Target, the polymer-forming cytoskeletal protein of Kaustia mangrovi: MTETLSAPRRFEESTRLLGTVSGNASIAPEVHFELDGTVTGDLTVERGAHAVIRGMVTGKLINLGGEVTVAGRVGSVIDTDPAHRTTLEPSAHVNGTAA

Starting design, a 68-residue minibinder: SNESEEAMVRLQETADEVIERVAKRKGKRTPASLLRYGRIAHDLAWDAWMNREYESFESELESELEAA

The two are predicted to dock like this:
Amino acid sequence: MTETLSAPRRFEESTRLLGTVSGNASIAPEVHFELDGTVTGDLTVERGAHAVIRGMVTGKLINLGGEVTVAGRVGSVIDTDPAHRTTLEPSAHVNGTAA
Amino acid sequence: SNESEEAMVRLQETADEVIERVAKRKGKRTPASLLRYGRIAHDLAWDAWMNREYESFESELESELEAA
């Protein structure tokens, strides 16, 4: 079963999301976030957060210094901290092209 | 942007309905089957969304899941 969550959402507790966030989302420090579902806007990963993206982010994946791995699909990737670059697995697609 | 996001929401809602319908009909409601169906649905939804081709999505997804 999947759920659609509307309005921007900041995840402050570790979560494995199978549903859809309609809009933007962010992942708070120390949170471990697994996305099996979809974020239809931008996903921001705050410094000290951990994210594994197996589903979809249709907007920008904005990594502010967290530990981020992408195996699914994202529109674009923005790394702001060169010490914590987003890891793209071979299965990943950025803007519809394979990593 | 809001229109593009709303379109993806509608694609995901349609996908959930098709997955449930096909999984029930085929008796394939194990976690492994639902994850596989979800992956297929994400790939087709992304393609539909990128190409702005929404009208055939439901039938194409149903066809893909029947074959899976």

The site consisted of target loops rich in threonine and glycine. Helix 1 of the binder lay along the target's Thr2, Ser22, Thr38 and Thr40, helix 2 faced Gly37 and Arg73, and both reached Met56 and Thr58. Nothing was measured in the laboratory; every structure and effect was computed. Each trial was compared with the incumbent, the best design up to that point.

## Trial 1: H42F

The binder's His42, on helix 2, packed against target Gly37 and Met56. The predicted effect of H42F was strongly negative, and no reliable complex emerged. Phenylalanine keeps a ring but is larger and cannot hydrogen-bond, which may suit this backbone-rich spot poorly.

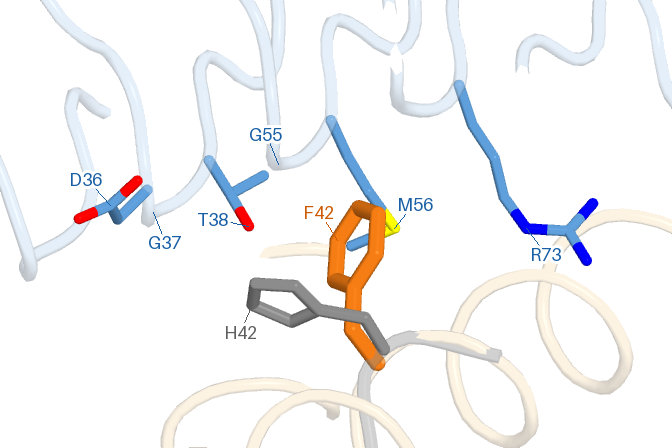
H42F near target Gly37 and Met56, with the old side chain gray, the new one orange and target residues blue. Each close-up shows one of several predicted models, with close polar atoms joined by dashes; the description keeps to bonds found in a majority of the models.

## Trial 2: E5G

E5G removed the helix 1 side chain that rested on target Thr40. This was computed to be highly unfavorable, leaving the binder's placement uncertain. Glycine offers nothing to pack with and may also have loosened the helix.

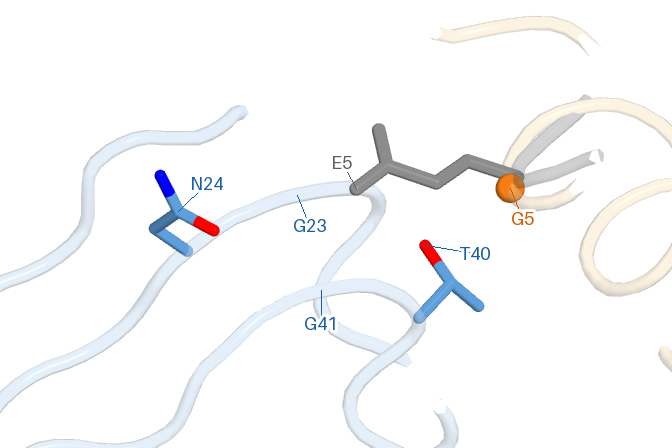
E5G near target Thr40 and Gly41.

## Trial 3: W49Y

W49Y changed the helix 2 tryptophan lying against target Thr58. A large negative effect was predicted, with no dependable pose. Tyrosine's smaller ring possibly covered the threonine less well.

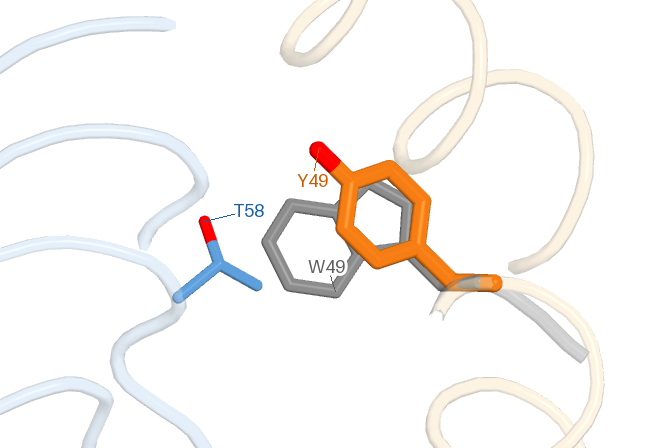
W49Y beside target Thr58.

## Trial 4: W46L

The binder's Trp46, on helix 2, spanned target Met56, Thr58, Arg73 and Val74. W46L was computed to be very unfavorable and could not be placed with confidence. Hydrophobicity alone was apparently no substitute for the broad indole ring.

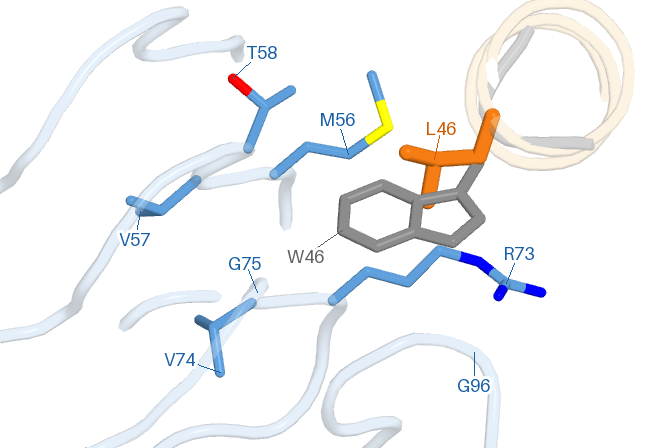
W46L among target Met56, Thr58, Arg73 and Val74.

## Trial 5: W46T

W46T put a small, polar side chain against the same patch. The predicted effect was again strongly negative, without a credible complex. Like leucine, threonine was probably too small to bridge Met56 and Arg73.

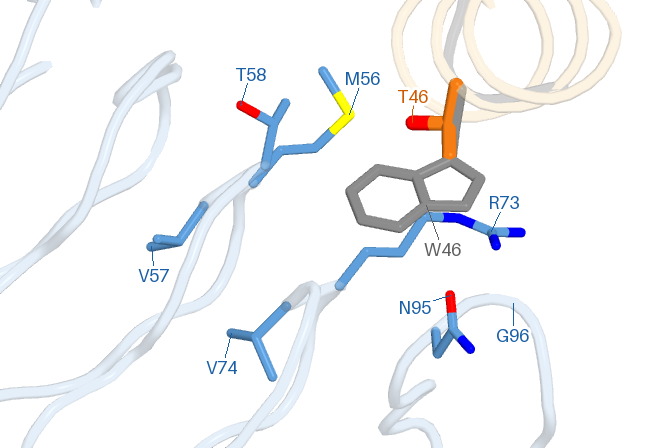
W46T among target Met56, Thr58 and Arg73.

## Trial 6: G38R

G38R added a long, charged side chain to helix 2, where glycine had made no consistent target contact. The predicted effect was positive, and the variant became the incumbent. Arg38 only grazed target Leu18 and Asp36, so contacts explain little; attraction to the aspartate or a steadier helix may have contributed.

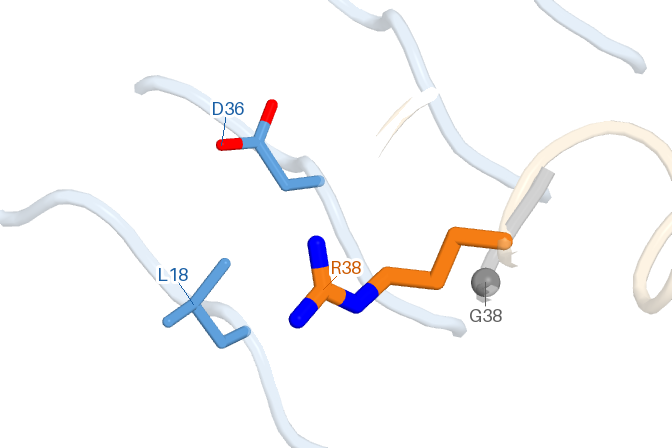
G38R near target Leu18 and Asp36.

## Trial 7: M8Y+R39T+D43E

In the binder, Met8 packed on target Thr40, Met56 and Thr58, Arg39 hydrogen-bonded to the backbone of Ala71 and Ser91, and Asp43 formed a salt bridge with Arg73. M8Y+R39T+D43E was computed to be highly unfavorable and gave no trustworthy pose. A bulky ring, a shortened donor or a lengthened acid could each have been responsible.

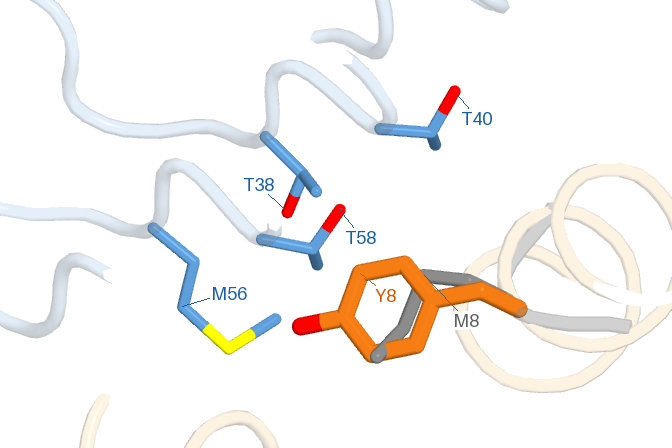
M8Y near target Thr40, Met56 and Thr58.

## Trial 8: V9T+D16Y+D47E

On helix 1, Val9 only brushed target Thr4, Thr20, Ser22 and Thr40, while Asp16 packed on and hydrogen-bonded to Thr2. Asp47, on helix 2, had no lasting target contact. V9T+D16Y+D47E was computed to be favorable, and all three mutations were carried forward.

Thr9 packed on and hydrogen-bonded to target Ser22. Tyr16 lay against Thr2 and Gly19 and hydrogen-bonded to Thr38, while Glu47 stayed out of the interface. Further hydrogen bonds joined the binder's Gln12 to Thr38, Glu13 to Thr4 and Arg38 to the Leu18 backbone, although Met8 lost Thr58 and Trp46 lost Val74. Better pairing with the target's hydroxyls plausibly helped, but no single mutation can be credited.

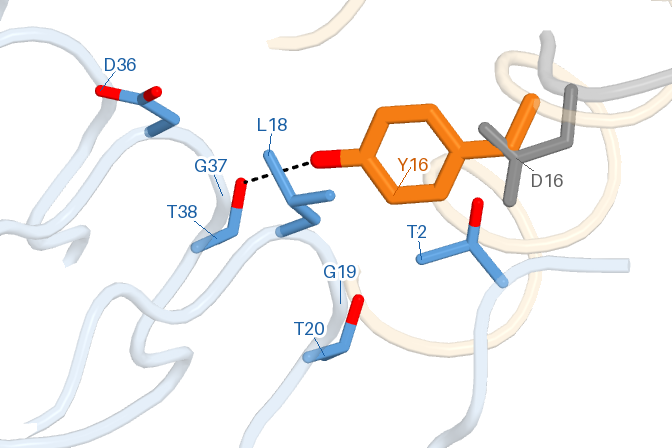
D16Y near target Thr2, Gly19 and Thr38.

## Trial 9: E5N

E5N placed a shorter, neutral amide where glutamate packed on target Thr40. Its predicted effect was positive, making this the new incumbent. Asn5 kept the packing that glycine could not supply and added a hydrogen bond to Thr40, a likely source of the gain.

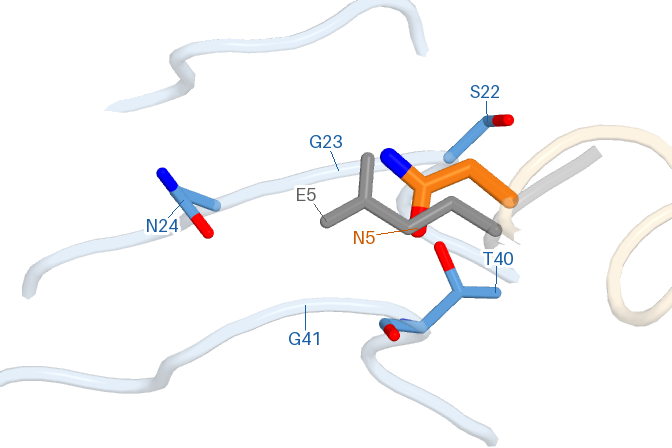
E5N near target Ser22 and Thr40.

## Trial 10: E13P+L35A+R39S

The binder's Glu13 hydrogen-bonded to target Thr4, Leu35 packed on Arg54, and Arg39 held the backbone of Ala71 and Ser91. For E13P+L35A+R39S the predicted effect was strongly negative, and no convincing complex was found. All three contacts were probably lost, and proline may have distorted helix 1, but these causes could not be separated.

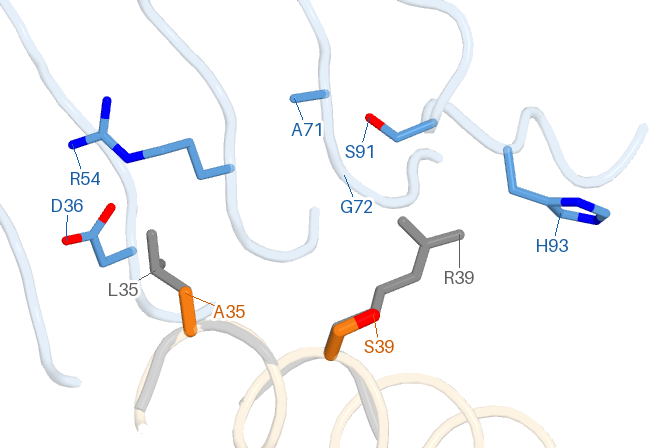
R39S and L35A near target Arg54, Ala71 and Ser91.

## Trial 11: R39Q

R39Q altered only the helix 2 arginine bonded to the backbone of target Ala71 and Ser91. It was computed to be unfavorable. Gln39 made no persistent contact, presumably lacking arginine's reach. The binder's Arg38 also lost its hold on Leu18 and Asp36 and approached the like-charged target Arg16, while Tyr16 gained a hydrogen bond to the Leu18 backbone.

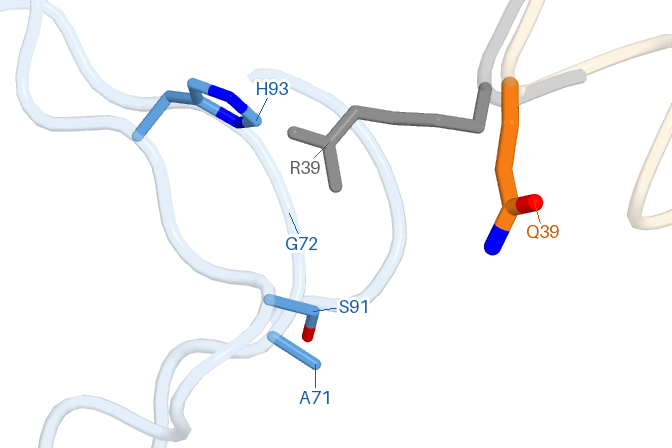
R39Q near target Ala71 and Ser91.

## Trial 12: N5H+H42L+W46R

In the incumbent, Asn5 hydrogen-bonded to target Thr40, His42 packed on Gly37, Gly55 and Met56 and hydrogen-bonded to Thr38, and Trp46 covered Met56, Thr58, Arg73 and Asn95. N5H+H42L+W46R had a large negative predicted effect, with no settled pose. Earlier trials suggested that losing His42 or Trp46 could suffice, and Arg46 may also have repelled target Arg73.

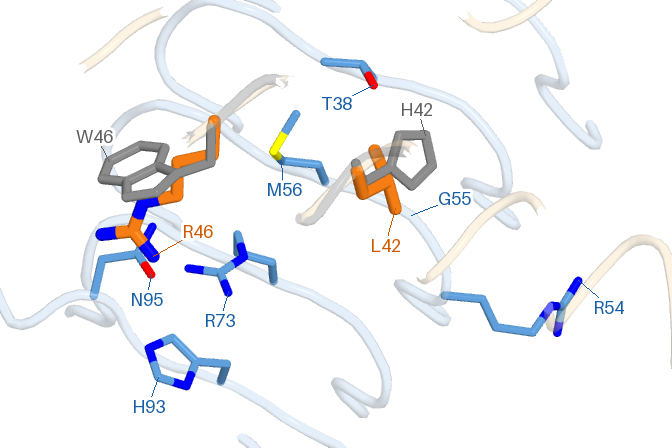
W46R and H42L near target Thr38, Met56 and Arg73.

## Trial 13: R39M

R39M substituted a long, nonpolar side chain for the arginine that reached the backbone of target Ala71 and Ser91. The change was computed to be very unfavorable. Met39 packed on target Arg54 instead, and the binder's Arg38 lost its bond to the Asp36 backbone. New hydrogen bonds from Tyr16 to Thr20 and the Gly19 backbone, and renewed Trp46 packing on Val74, did not compensate. With R39Q, this suggested that position 39 needed both length and hydrogen-bond donors.

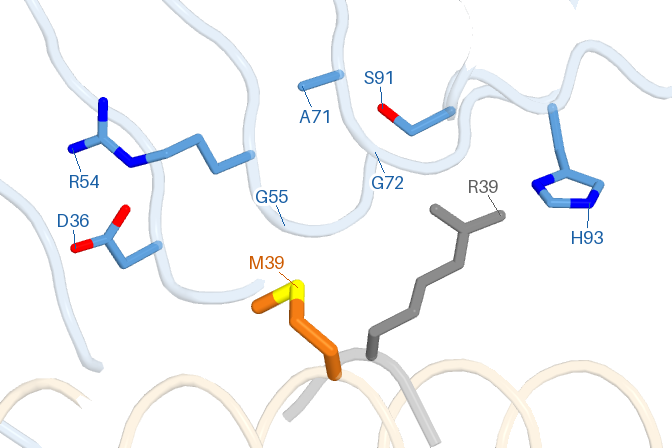
R39M near target Arg54, Ala71 and Ser91.

## Trial 14: R38M+H42W+D43Q

On helix 2, Arg38 hydrogen-bonded to the backbone of target Leu18 and Asp36, His42 sat against Gly37, Thr38, Gly55 and Met56, and Asp43 paired with Arg73. The predicted effect of R38M+H42W+D43Q was strongly negative, and the binding mode was unresolved. Lost backbone bonds, crowding by tryptophan and a neutralized salt bridge were all possible causes.

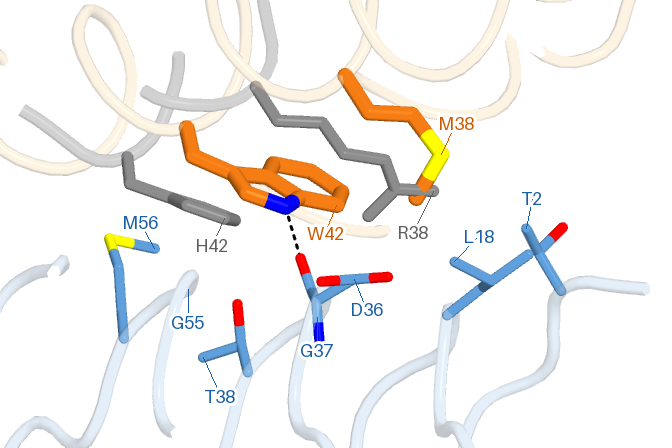
H42W and R38M near target Leu18, Asp36, Gly37 and Met56.

## Trial 15: M8N+Q12H+R38Q

The binder's Met8 packed on target Thr40 and Met56, Gln12 touched Thr20 and hydrogen-bonded to Thr38, and Arg38 engaged Leu18 and Asp36. M8N+Q12H+R38Q was computed to be highly unfavorable, yielding no reliable pose. Reduced nonpolar packing or disturbed hydrogen bonds may have been the cause, though no mutation was tested alone.

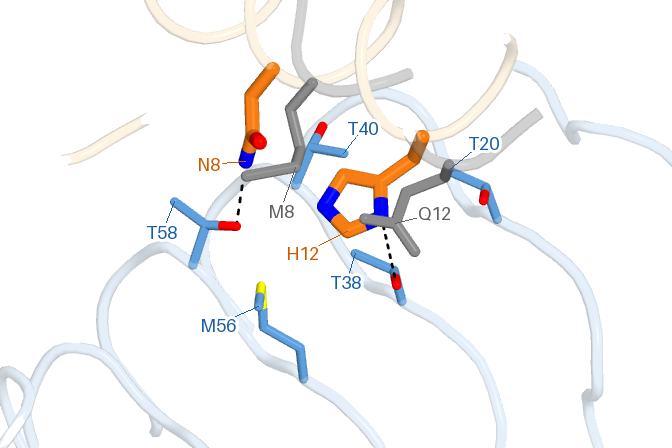
Q12H and M8N near target Thr20, Thr38, Thr40 and Met56.

## Trial 16: H42S

H42S shrank the residue that packed on target Gly37, Gly55 and Met56 and hydrogen-bonded to Thr38. A large negative effect was predicted, and the binder found no clear position. Since phenylalanine had also fared badly, the spot seemed to need histidine's combination of ring and polarity.

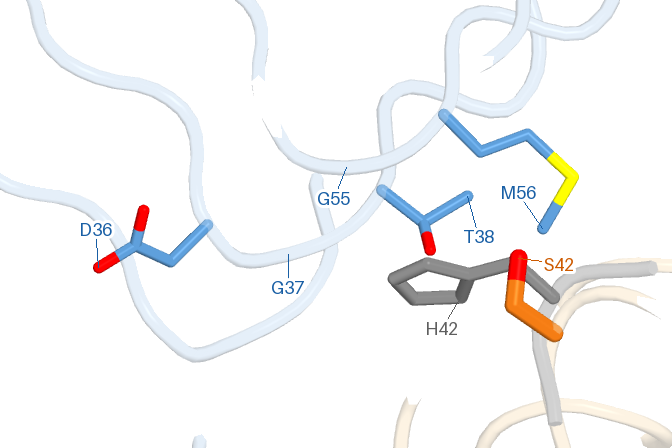
H42S near target Gly37, Thr38, Gly55 and Met56.

## Trial 17: M8G+T9S+R39A

The binder's Met8 lay on target Thr40 and Met56, Thr9 hydrogen-bonded to Ser22, and Arg39 bonded to the backbone of Ala71 and Ser91. M8G+T9S+R39A was computed to be very unfavorable, with no dependable complex. Losing Arg39 had been costly on its own, and trimming helix 1 probably removed packing as well.

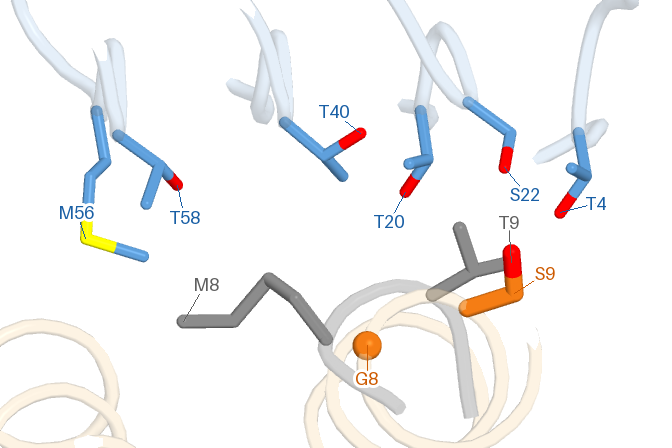
T9S and M8G near target Ser22, Thr40 and Met56.

## Final design and target preferences

The best design came from trial 9 and carried E5N+V9T+D16Y+G38R+D47E: SNESNEAMTRLQETAYEVIERVAKRKGKRTPASLLRYRRIAHDLAWEAWMNREYESFESELESELEAA

Its interface was predicted with confidence and was computed to be far more favorable than the starting one.

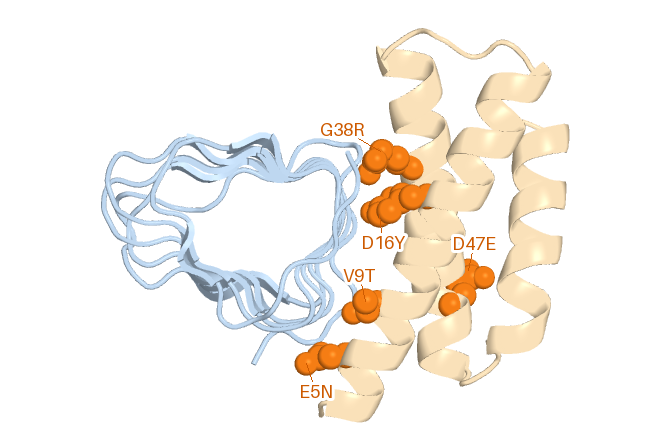
The final complex, with the target pale blue, the binder pale orange and side chains that differ from the start as orange spheres.

On helix 2, the predictions favored Trp46 across target Met56, Thr58 and Arg73, Trp49 on Thr58, and the compact, polar ring of His42 against Gly37, Thr38 and Met56. They also favored arginine at binder positions 38 and 39, where long donors reached the target backbone. Leu35 on target Arg54 and Asp43 paired with Arg73 were retained but never varied alone.

On helix 1, the predictions favored hydrogen-bonding partners for the target's hydroxyls, most clearly Asn5 for Thr40. Thr9 for Ser22 and Tyr16 for Thr38 were supported only as part of a combination. Met8, Gln12 and Glu13 completed this face, though their individual contributions were not isolated.

The predictions argued against smaller replacements for either tryptophan, exchanging His42 for a nonpolar ring or a small side chain, shorter or nonpolar residues at position 39, and glycine at position 5.